# Mutating a minibinder against a YkgJ family protein

The target is the YkgJ family cysteine cluster protein of Fervidicoccus fontis.

Target sequence: MFKFNCLLCGAVCCTFKSEEESPLVFPWEKRRLERLNKSSMFEPYIIYKINNEEIGVLMYRWKIEGRCLFLNREGRCTIHNSKPLSCKMFPLIIGLDDFTLRVSADCEVVKNHINDLETSDPKSSFPAEYPHAMKVFELIIKYDREAKKKGWNREIFKKEYSAHRIIDIDNLIKI

Starting binder sequence: MSDDDDFFKILLEKLEAKLEAVKNAKTPEEYKKRFKRARRFVRTFRSALENHEDKEALDDLSPFAAFLEEN

All structures here are computer models, and all effects on binding are predicted from them rather than measured.

1. The p.Ser47Met mutant is predicted to bind far less strongly than the starting design, which remains the current lead. Binder Ser47, in helix 2, hydrogen-bonds to target Lys123 and rests against it. With methionine there, the model finds no reliable way to dock the binder. Trading a small hydroxyl for a long nonpolar chain may remove a bond that this arrangement needs.

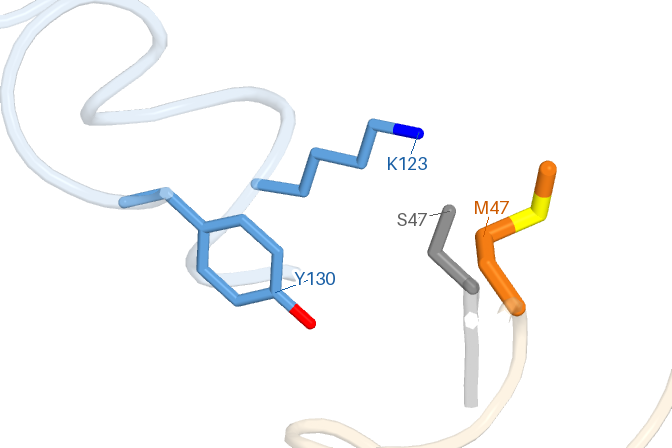
The site of p.Ser47Met, with the old side chain in gray, the new one in orange, and target Lys123 and Tyr130 in blue. These views use one predicted model apiece and draw its polar contacts as dashes; some don't hold up in repeat predictions, and the text doesn't count them.

2. Were the binder to take on p.Lys33Arg + p.Asn51His, the expected result would be a large loss of binding. Neither original residue, both in helix 2, keeps a consistent hold on the target, so the contacts do not explain why the mutant cannot be placed with confidence. The two effects cannot be separated, and the pair is dropped.

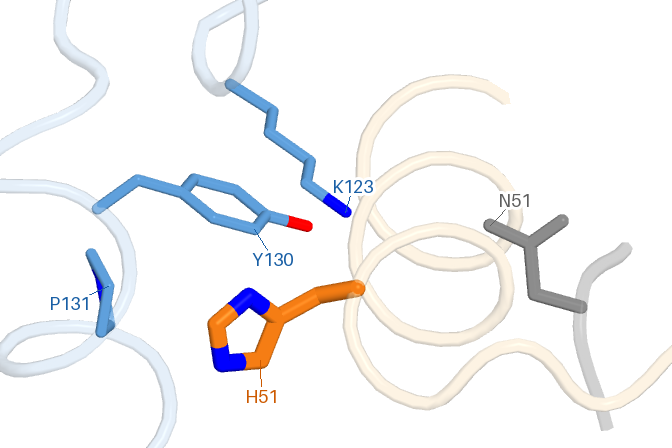
The p.Asn51His mutation, overlaid on the starting design's pose, near target Lys123, Tyr130 and Pro131.

3. In the presence of p.Asp6Tyr + p.Phe41Ile, modelled binding appears greatly diminished. Binder Asp6, in helix 1, only grazes target Arg145, while binder Phe41, in helix 2, lies against target Phe99. The mutant has no dependable docking position and is discarded. Losing the contact between aromatic rings is a plausible cause, although the bulky new tyrosine could also contribute.

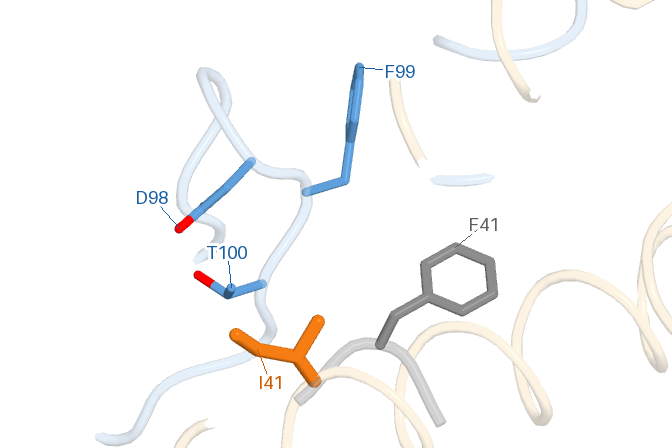
The p.Phe41Ile mutation beside target Asp98, Phe99 and Thr100.

4. Predicted binding strength for the p.Phe7Leu mutant is lower than for the current lead. Binder Phe7, in helix 1, leans on target Glu138 and Ile141, whereas the leucine version yields no trustworthy complex. Leucine is also hydrophobic, but it may cover this face of the target helix less well than a broad ring. Phenylalanine stays.

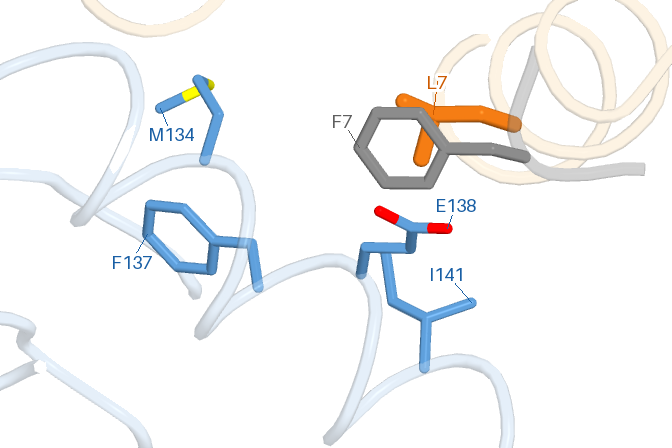
The p.Phe7Leu mutation with target Met134, Phe137, Glu138 and Ile141.

5. It seems from the prediction that the p.Lys14Phe mutant binds less strongly than the current lead. Binder Lys14, in helix 1, lies against target Phe99. A ring could in principle suit that aromatic neighbour, yet the mutant's placement is uncertain, and the old contact offers no clear reason. The starting design is retained.

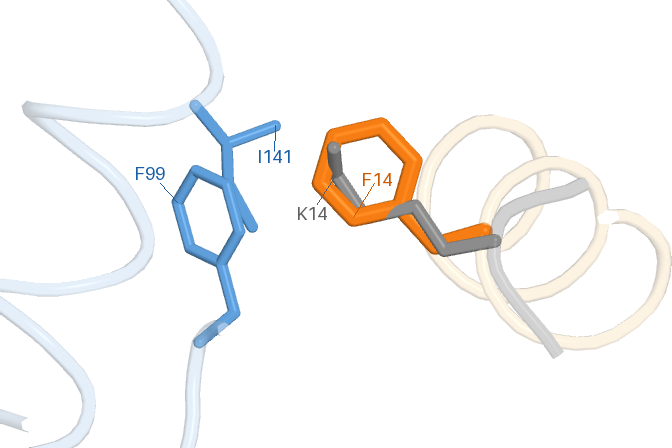
The p.Lys14Phe mutation near target Phe99 and Ile141.

6. Adopting p.Arg40Pro + p.Phe41Tyr would bring a large predicted loss of binding. In helix 2, binder Arg40 forms a salt bridge with target Asp98 and touches target Thr100 and the like-charged Arg102, while binder Phe41 meets target Phe99. No convincing complex emerges, and both mutations are set aside. Proline may disrupt the helix, and tyrosine may push a hydroxyl into nonpolar surroundings, but neither is tested alone.

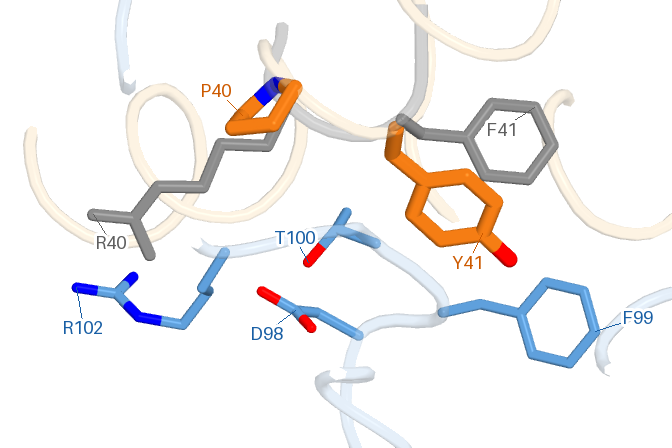
The p.Arg40Pro + p.Phe41Tyr mutations, overlaid on the starting design's pose, with target Asp98, Phe99, Thr100 and Arg102.

7. With p.Ile10Trp present, computed binding appears diminished. Binder Ile10, in helix 1, makes a hydrophobic contact with target Ile141, and the model cannot settle on a position for the mutant. The much larger indole may crowd the space between binder and target. Isoleucine is kept.

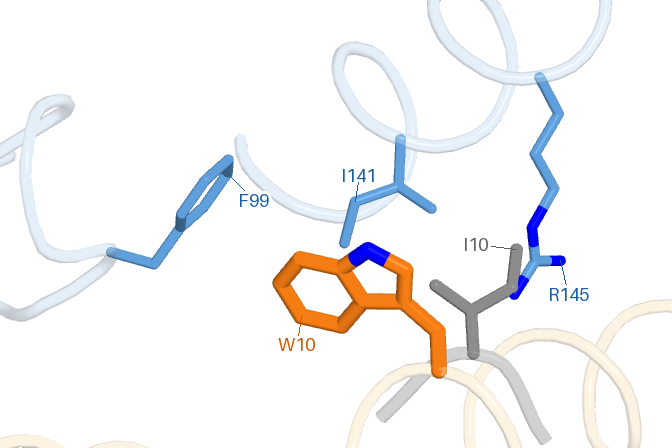
The p.Ile10Trp mutation with target Phe99, Ile141 and Arg145.

8. Modelled binding strength for the p.Lys14Phe + p.Asn51His mutant seems higher than for the current lead. Where binder Lys14 meets only target Phe99, the new ring also reaches target Ile141, Asp144 and Arg145. Binder His51 settles against target Tyr130, Pro131 and Met134, a patch suited to a flat ring, where asparagine has no lasting contact. The whole binder shifts: its Phe7 gains target Lys142 and its Leu11 gains target Phe137 and Ile141, while its Asp3 loses both packing and a salt bridge with target Lys142 and its Ile10 leaves target Ile141. Comparison with mutant 5 indicates that the histidine helps once the phenylalanine is present. Since mutant 2 also carries the histidine and fares poorly, the two rings may jointly support the new position. This mutant becomes the current lead.

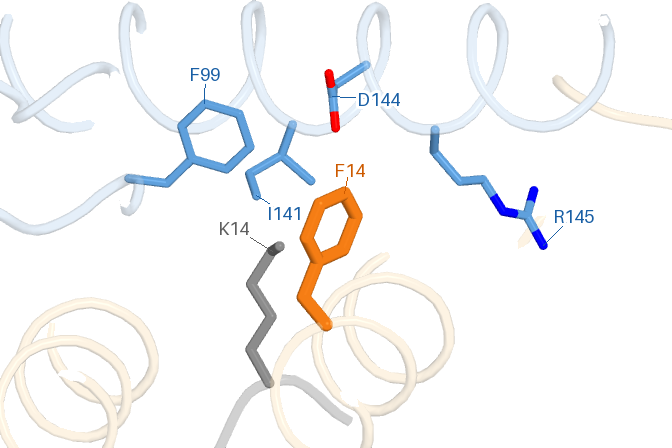
The p.Lys14Phe mutation among target Phe99, Ile141, Asp144 and Arg145.

9. Made on this new background, the p.Ser47Met mutant is predicted to bind about as strongly as the current lead. Binder Ser47 now touches target Tyr130 and Met134. Methionine keeps the contact with Tyr130, including a backbone hydrogen bond, and exchanges Met134 for target Leu101 and Pro122. Meanwhile, binder Thr44 stops packing against Leu101, and binder Glu50 is no longer near the like-charged target Asp121. Gains and losses may cancel, and serine is retained. The contrast with mutant 1 suggests that the cost of a mutation depends on how the binder sits.

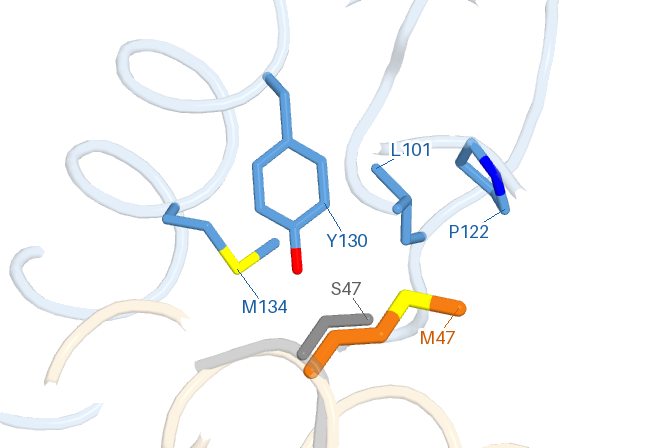
The p.Ser47Met mutation with target Leu101, Pro122, Tyr130 and Met134.

10. Were the binder to acquire p.Glu13Ser + p.Ala48Gln, the predicted result would be a severe loss of binding. Binder Glu13, in helix 1, forms a salt bridge with target Arg145, and binder Ala48, in helix 2, sits against target Phe137. The mutant cannot be docked reliably and is rejected. Serine lacks the charge for the bridge, and glutamine may be too large and polar for alanine's place. Either or both could be responsible.

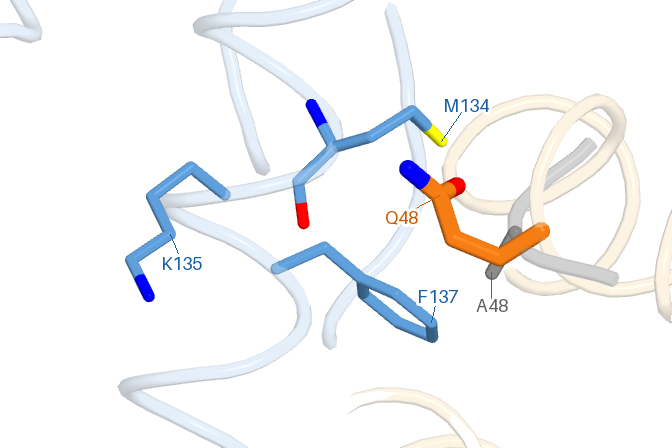
The p.Ala48Gln mutation, overlaid on the current lead's pose, near target Met134, Lys135 and Phe137.

11. In the presence of p.Arg40Lys, predicted binding is sharply diminished. Binder Arg40 at this stage rests on target Thr100, close to the positive charge of target Arg102. Lysine preserves the charge but leaves the complex ill defined, suggesting that arginine's reach or its flat guanidinium group matters. Arginine stays.

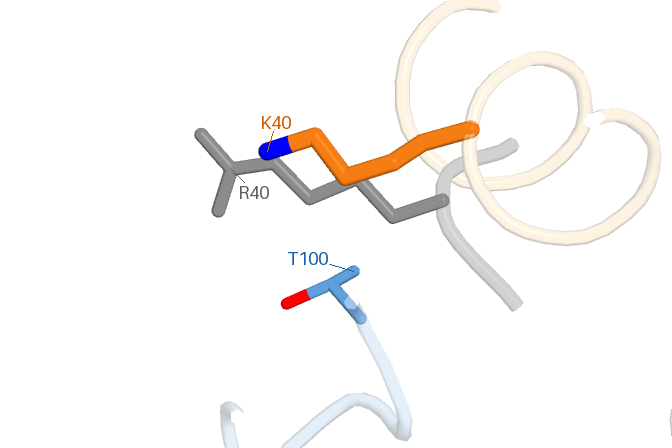
The p.Arg40Lys mutation beside target Thr100.

12. Computed binding strength for the p.Phe14Tyr mutant seems far lower than for the current lead. Binder Phe14 nestles among target Phe99, Ile141, Asp144 and Arg145, but the tyrosine version has no well-supported placement. The only addition is a hydroxyl, which may lack room or a hydrogen-bond partner there. The mutation is not kept.

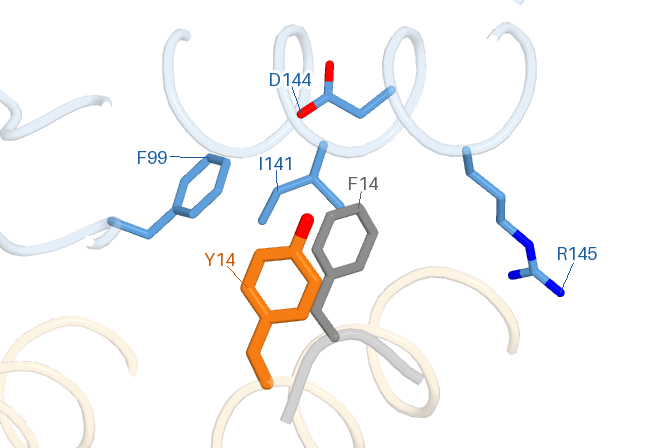
The p.Phe14Tyr mutation among target Phe99, Ile141, Asp144 and Arg145.

13. It seems from the model that the p.Ile10Met mutant binds much less strongly than the current lead. Binder Ile10 now lies along target Arg145, and with methionine the docking becomes unreliable. Since tryptophan also fares worse in the earlier arrangement, a compact, branched side chain may fit here better than a longer or bulkier one. Isoleucine again remains.

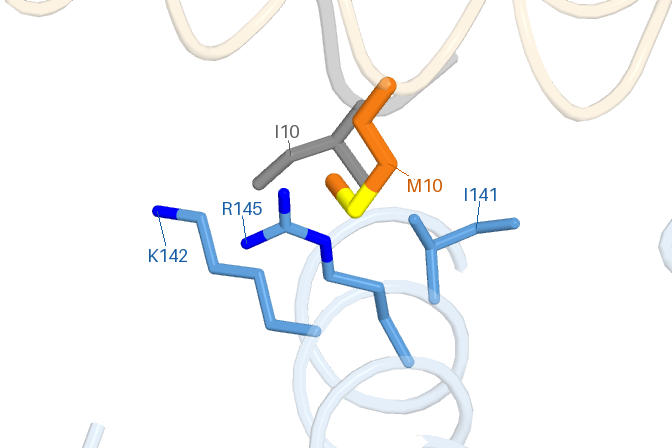
The p.Ile10Met mutation, overlaid on the current lead's pose, with target Ile141, Lys142 and Arg145.

14. Were the binder to take on p.His52Lys, the expected result would be an improvement in binding. Binder His52, in helix 2, scarcely reaches target Glu138, whereas lysine forms a salt bridge with it. A longer side chain with a dependable positive charge probably suits that carboxylate better. This mutant becomes the current lead.

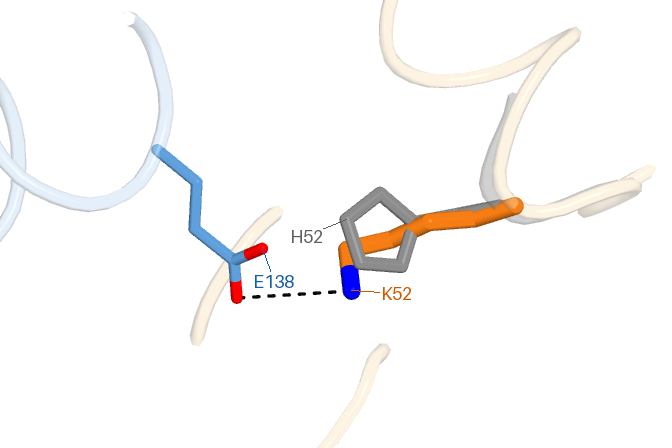
The p.His52Lys mutation beside target Glu138.

15. With p.Ala57Gly present, modelled binding appears enhanced. Binder position 57, in helix 3, has no persistent contact with the target as either alanine or glycine, and elsewhere a salt bridge between binder Arg37 and target Asp97 disappears. The contacts therefore do not explain the gain. The mutation is carried forward.

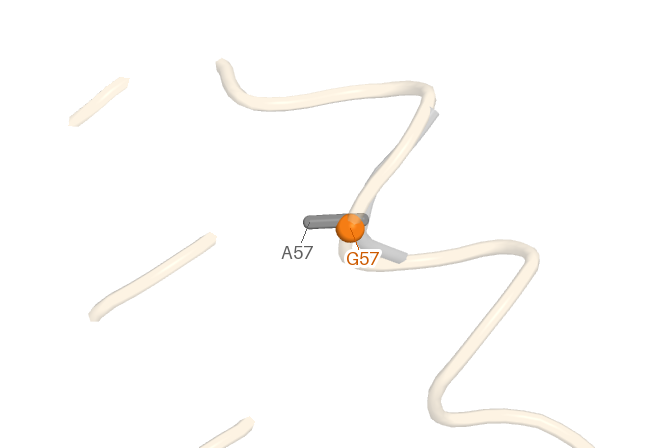
The p.Ala57Gly mutation, with no target residue near enough to draw.

The best design overall is mutant 15, which carries p.Lys14Phe + p.Asn51His + p.His52Lys + p.Ala57Gly. It is predicted to bind far better than the starting design, and its interface is modelled with confidence.

Final binder sequence: MSDDDDFFKILLEFLEAKLEAVKNAKTPEEYKKRFKRARRFVRTFRSALEHKEDKEGLDDLSPFAAFLEEN

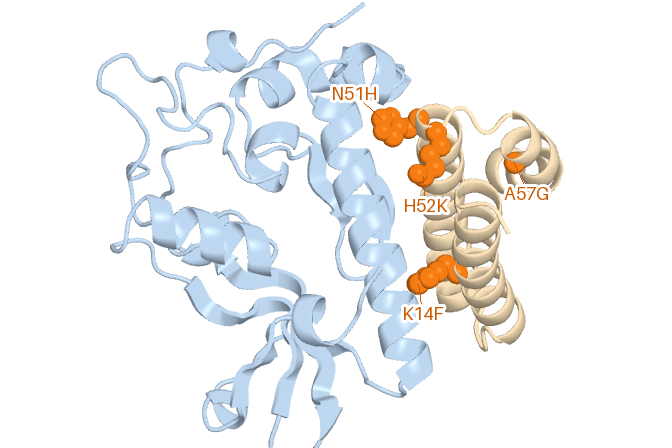
The final complex, with the target in pale blue, the binder in pale orange and the side chains that differ from the start as orange spheres.

Against this target, the predictions favor a binder whose first two helices cover the strand from Phe99 to Leu101 and the helical surface from Tyr130 to Arg145. The centre is hydrophobic: binder Leu11, Phe14, Phe41 and Ala48 together cover target Phe99, Phe137 and Ile141. The preferred binder side chains are phenylalanine at 7, compact isoleucine at 10, and phenylalanine at 14 paired with histidine at 51. In that arrangement, position 47 accepts serine or methionine.

Around this centre, the predictions favor complementary charges, with binder Glu13, Arg40 and Lys52 facing target Arg145, Asp98 and Glu138, respectively. Binder Lys18 and Thr44 add hydrogen bonds to the target backbone at Asp98 and Leu101, and glycine is preferred at binder position 57 for reasons that remain unclear.

In the binder, the predictions argue against leucine at 7, tryptophan or methionine at 10, and even the conservative choices of tyrosine at 14 and lysine at 40. Proline at 40 and the replacements tried for Glu13, Phe41 and Ala48 also look unfavorable, although that evidence comes only from paired mutations.